A tyrosine sits on a strand of our target, a fibroblast growth factor from the coral family Acroporidae, and a 94-residue minibinder gathers hydrophobic side chains and arginines around its ring. Every structure and binding outcome here is a computational prediction, not an assay result.

The target's sequence: MGDELGIINNFPRLIRLSSKHGYFLRITEDRVEGIADENDKYVSVEMTSVGAGEVTLRGKNSKRFIAMSSTGSLYTTDEKSDECVFKEIYEAAFNSYRSKKYPDWYLAISKSGQAKYGPKTAPGQRAVKFLTNTI

The starting binder's sequence: MSALEAVRARVENYAREFISSPVEVGSKTLKVNGREYLVVSIRFRRGDEYIWRVFYYDADENFLGEARITTTRDRVRIEFYDFETGEAFTFEVQ

A model of the two together, with the target as the first chain:
Amino acid sequence: MGDELGIINNFPRLIRLSSKHGYFLRITEDRVEGIADENDKYVSVEMTSVGAGEVTLRGKNSKRFIAMSSTGSLYTTDEKSDECVFKEIYEAAFNSYRSKKYPDWYLAISKSGQAKYGPKTAPGQRAVKFLTNTI
Amino acid sequence: MSALEAVRARVENYAREFISSPVEVGSKTLKVNGREYLVVSIRFRRGDEYIWRVFYYDADENFLGEARITTTRDRVRIEFYDFETGEAFTFEVQ
């Protein structure tokens, strides 16, 4: 298939999300976390569009969606729900992902590489800033 | 307010709140094979990239999909997501 004009892929947008703390976002069957190894099997993310600037983030390998709970915990789930929807924010060279359902809280990876508790997040923190790399 | 104006406003609100660069917004209605589409586009610069995001809605203002078109000096990438079917496509020219 590949022709002189380009490459055609037939699946959701596939990316890696690099945190400003130097981690890759990792989505496993059990949790959201950061890892330094860009070749880890859980760092491939399927991003899909579900509205104007609204996305879901699903681990390609784990098949789990990232979600924000009503208590502010990031978790992974195989059930797509409104807790799985994030607003995609463009700020300078970085993207941030704010929970649509809980708009004070952001997808974040702490300096230690752990998922950050939503109520501890705020715009402008390094923990909420990501680079997206198309795979 | 018309359906087109309503979906345009949604996209304008997104751009204003969530995109720090200056954003150009356009909108139009298209009719293809008897089906009406409400189409809203945004365009902005990010570093050396020019980004077009095109949002598609039906006449009832339901979201149908998005195209992202990214242009650099030597590359055009088109990413499309069809919300009705779940199909996605990527096309790149270098």

That tyrosine is the target's Y90. The site also includes the target's strand and loop from S49 to G53, and a loop from I7 to F11. Each trial changes the binder and is compared with the baseline, the best design so far.

What's the binding outcome of F63Q? A large predicted reduction. The binder's F63 sits in a loop and lies against the target's S49, V50 and G51. With glutamine there, no reliable bound arrangement emerges. A flexible, polar amide is probably a poor substitute for a flat, hydrophobic ring against these small residues.

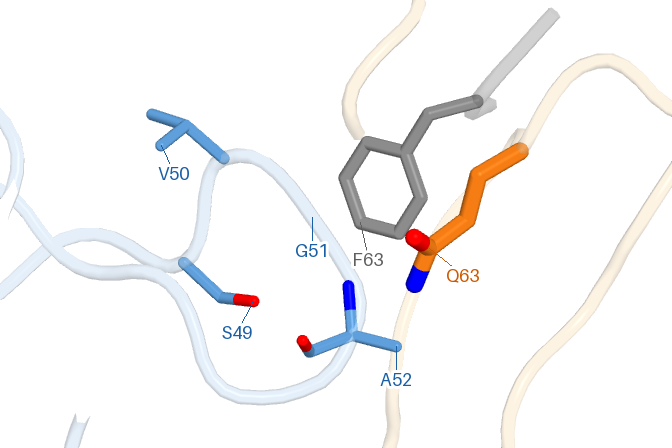
F63Q, with the old side chain in gray, the new one in orange, and target residues S49, V50, G51 and A52 in blue. These views use one predicted model apiece and draw its polar contacts as dashes; only those that persist from model to model count as bonds in the text.

Does the variant with F63H and F89R weaken or strengthen the association? It is predicted to weaken it greatly. Histidine puts a smaller, more polar ring at binder position 63, while arginine replaces a strand phenylalanine that rests on the target's N10. The binder can no longer be placed with confidence, and either change could be responsible.

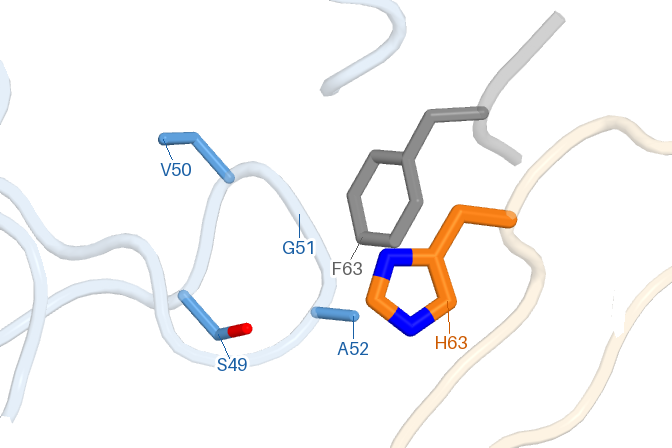
F63H beside target residues S49, V50, G51 and A52.

Suppose F44Y is introduced: what happens to binding? It is expected to weaken. On the binder's second strand, F44 presses against the target's Y90, whereas tyrosine only grazes it. The binder shifts, and its R53 loses a salt bridge to the target's E88. The added hydroxyl may be hard to accommodate here.

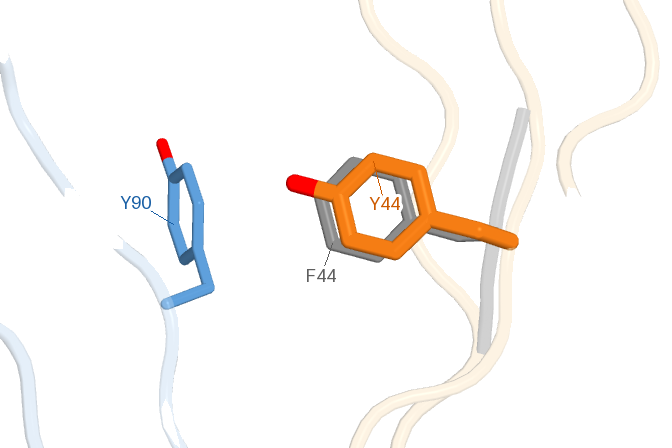
F44Y beside the target's Y90.

Does F63V represent an improvement in binding? No, a large predicted regression. The ring that covers the target's S49 to G51 is gone, and the binding arrangement becomes uncertain. Valine is hydrophobic but short and branched, which suggests that this position needs reach and a broad face as well as greasiness.

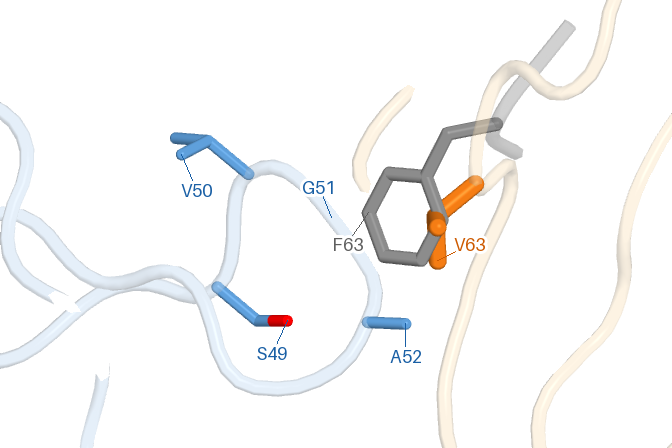
F63V, laid onto the earlier design's pose, with target residues S49 to A52.

Is F18Y expected to enhance or reduce affinity? Neither. From the binder's first helix, either ring nestles against the target's K87, I89 and R98, and the backbone hydrogen bond to Y90 holds. Tyrosine adds a hydrogen bond to R98, while the binder's R53 stops leaning on Y90. An extra hydrogen bond need not pay, since polar groups give up water to form it. F18 stays.

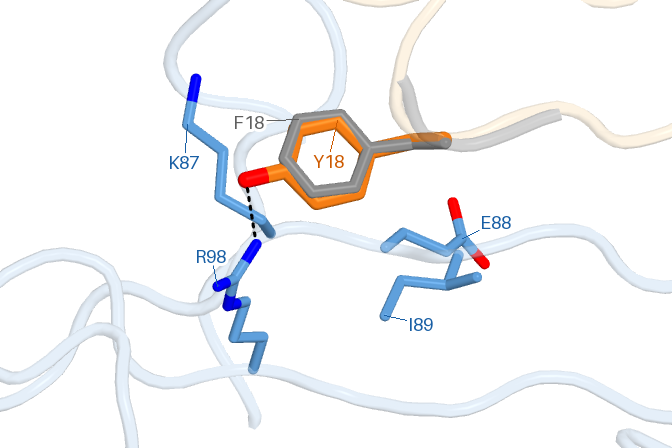
F18Y with target residues K87, E88, I89 and R98.

What does F55Y do to affinity? It raises the predicted affinity. On the binder's third strand, both rings contact the target's A52, but the binder settles differently. Its Y81 leaves the target's T48 and S49 to lie against I8 and hydrogen-bond to the backbone of I8 and N9, and its F83 leaves the target's V50. The gain may come from this broader rearrangement. F55Y joins the baseline.

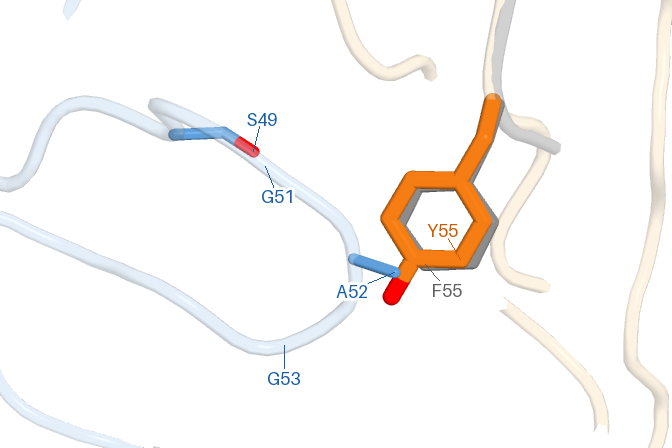
F55Y, with the old binder laid onto the new pose, near target residues S49, G51, A52 and G53.

What's the binding outcome of E66K with F83Y? A large computed reduction. In the baseline, the binder's strand residue E66 hydrogen-bonds to the target's S49, and its loop residue F83 touches the target's I8. The variant finds no convincing fit. Lysine cannot accept a hydrogen bond as glutamate does, a plausible cost, but the effects of the two changes cannot be separated.

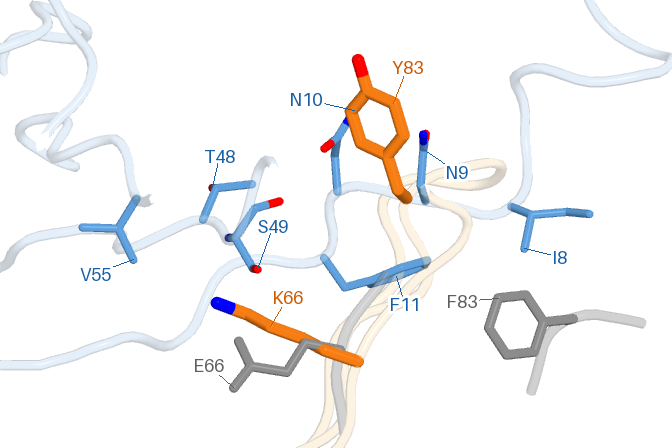
E66K and F83Y, laid onto the earlier design's pose, with target residues including I8, N10 and S49.

Does pairing R46L with F83Y weaken or strengthen the association? It weakens the modelled association sharply. From the binder's second strand, R46 lies along the target's Y90 and A92 and hydrogen-bonds to N95 and the E91 backbone. Leucine touches Y90 and A93, but its side chain cannot form those bonds. The binder moves, with Y83 meeting the target's V50 and Y81 letting go of the target's I8 and N9. Both changes may contribute.

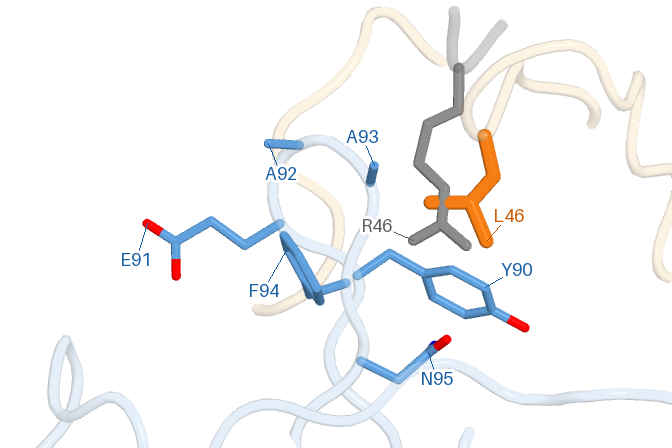
R46L beside target residues Y90 to N95.

Suppose R46I and R53V go in together: what happens to binding? The prediction is that it weakens. Isoleucine keeps contact with the target's Y90 but gives up the hydrogen bonds to E91 and N95. On the neighboring binder strand, R53 hydrogen-bonds to Y90, whereas valine makes no lasting contact. The binder shifts again. Losing polar contacts around Y90 is a likely cost, though neither change is tested alone.

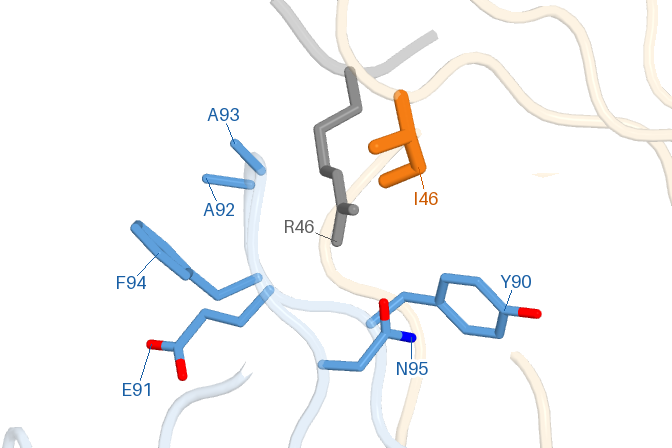
R46I beside target residues Y90 to N95.

Does R46H represent an improvement? No, predicted binding is about the same. Histidine sits against the target's Y90, A93 and F94 and hydrogen-bonds to the backbone of A92 and F94. Elsewhere, the binder's I51 gains contact with Y90 and its Y81 loses its hydrogen bonds to the target's backbone. Histidine may stand in for arginine because it also combines packing with hydrogen bonding. The baseline keeps R46.

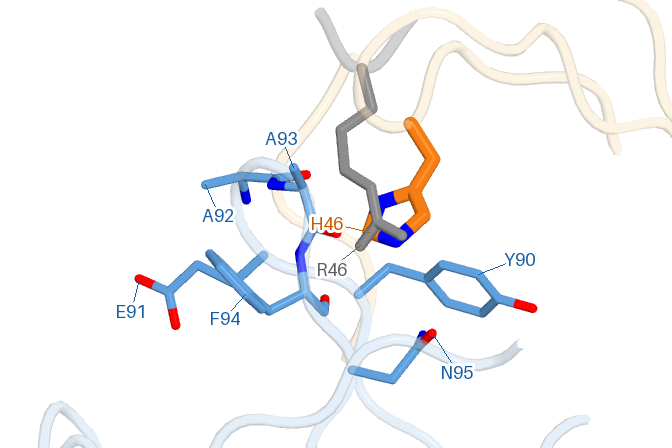
R46H beside target residues Y90 to N95.

Are E49R and F91L together expected to enhance or reduce affinity? They are expected to enhance it. Neither of these binder strand positions consistently touches the target, in the baseline or the variant. The binder's R46 moves its hydrogen bond from the target's E91 backbone to that of A92, and its packing from A92 to A93, while the binder's R77 leaves the target's T134. These contacts don't clearly explain the gain. Both changes are carried forward.

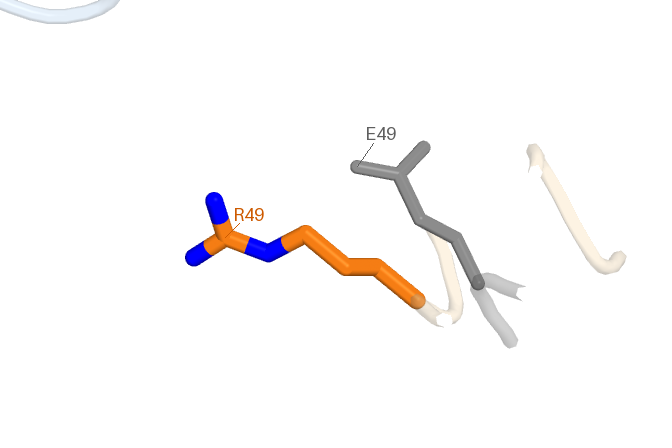
E49R, with no target residue close enough to be drawn.

What does E79D do to affinity? It leaves the computed affinity essentially unchanged. Glutamate and aspartate at this binder strand position both contact the target's F11, so a shorter side chain of the same charge seems to be tolerated. E79 stays.

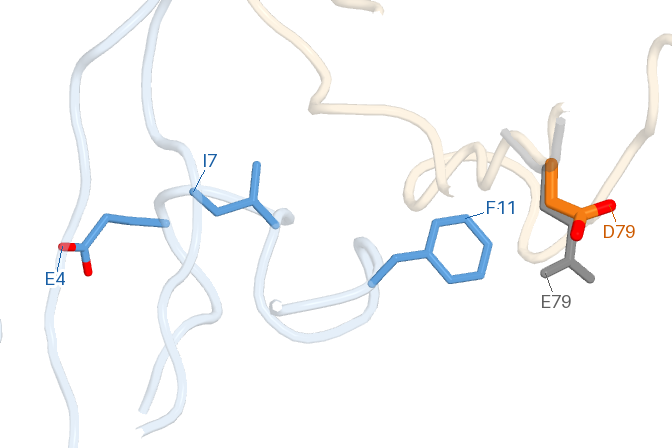
E79D with target residues E4, I7 and F11.

What's the binding outcome of E66A? A predicted reduction. The binder's E66 both touches and hydrogen-bonds to the target's S49. Alanine does neither, and the binder shifts, with a backbone hydrogen bond now linking A66 to the target's N10. That apparently fails to make up for a carboxylate paired with the serine.

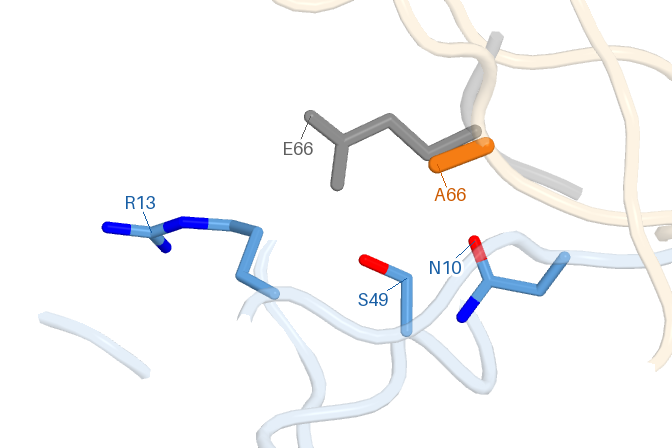
E66A with target residues N10, R13 and S49.

Does combining R53E with T70I weaken or strengthen the association? It is predicted to weaken it substantially. The binder's R53 lies against the target's R13, so reversing its charge might look attractive. Glutamate keeps the hydrogen bond to the target's Y90 but makes no salt bridge to R13, and binder strand position 70 has no stable contact either way. The binder shifts: its E79 gains a salt bridge to R13, but its Y55 loses a hydrogen bond to the target's G53 backbone and its Y81 leaves the target's I8. Those losses may outweigh any relief of repulsion, though either change could cause them.

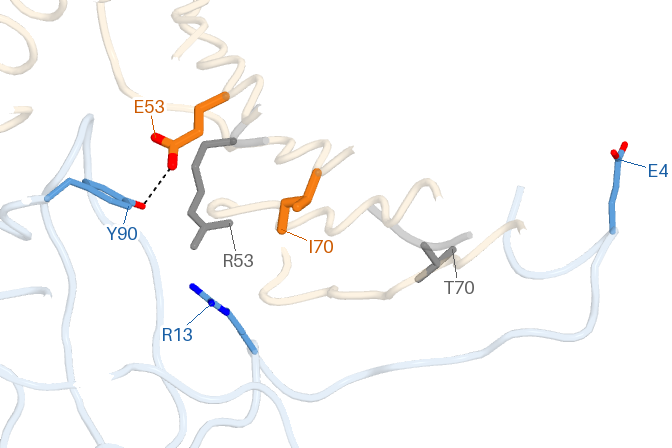
R53E and T70I with target residues E4, R13 and Y90.

Suppose I19T is introduced: what happens to binding? It is expected to weaken. The binder's loop residue I19 rests on the target's Y90, and the smaller, more polar threonine loses that contact. As the binder moves, its E66 loses the hydrogen bond to the target's S49 and its Y81 comes off the target's I8. Hydrophobic packing here may help position the whole interface.

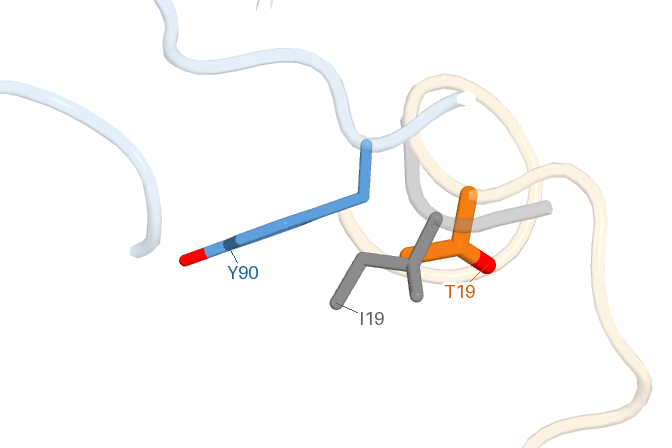
I19T beside the target's Y90.

Does Y55T with F83Q represent an improvement? No, a large regression in predicted binding. The binder's Y55 covers the target's A52 and hydrogen-bonds to the G53 backbone, while its F83 now touches the target's N9. With both rings replaced, no dependable complex emerges. Threonine retains a hydroxyl but probably lacks tyrosine's reach, although F83Q may share the blame.

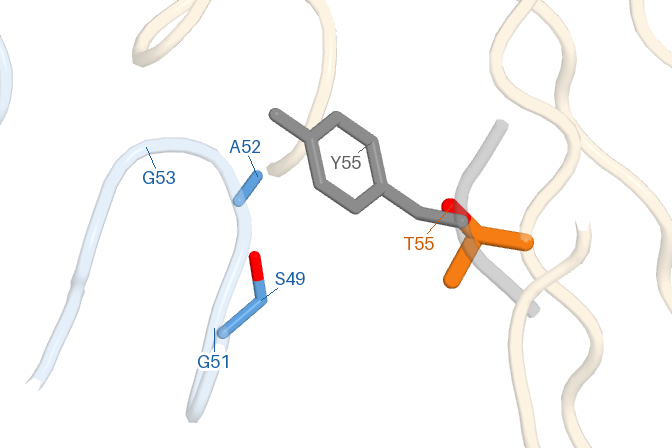
Y55T, laid onto the earlier design's pose, with target residues S49, G51, A52 and G53.

The best design overall carries E49R, F55Y and F91L. It is predicted to bind far better than the starting binder, and its interface is modelled with confidence.

Its sequence: MSALEAVRARVENYAREFISSPVEVGSKTLKVNGREYLVVSIRFRRGDRYIWRVYYYDADENFLGEARITTTRDRVRIEFYDFETGEAFTLEVQ

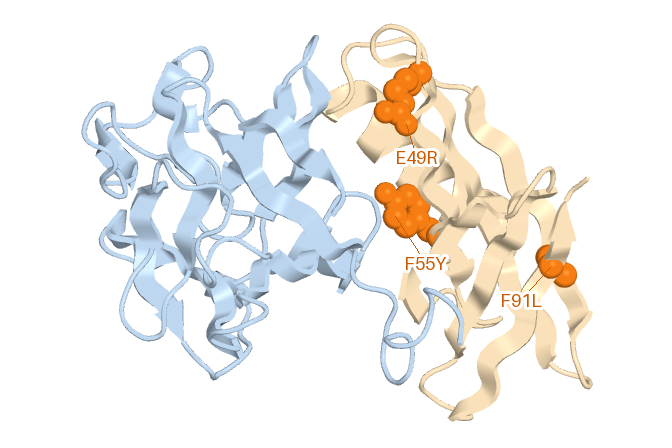
The final complex, with the target in pale blue, the binder in pale orange, and side chains that differ from the start as orange spheres.

So what does this target want? Around its Y90, the predictions favor hydrophobic packing from the binder's I19 and F44, alongside backbone hydrogen bonds from F18 and S20. Binder position 46 appears to suit a side chain that both packs and hydrogen-bonds, either arginine or histidine. Position 18 accepts phenylalanine or tyrosine. R53 is worth keeping despite its like-charged neighbor on the target, though that evidence comes only from paired changes.

Along the target's S49 to G53, the predictions favor phenylalanine at binder position 63, tyrosine at 55 and glutamate at 66. The binder's Y81 and F83 cover the target's I8 to F11 loop, with either acidic residue at 79, and R49 and L91 are favored as a pair without touching the target. The changes to avoid are smaller or more polar replacements for F63 and I19, a hydroxyl on F44, and swaps that strip side-chain hydrogen bonds from positions 46 and 66.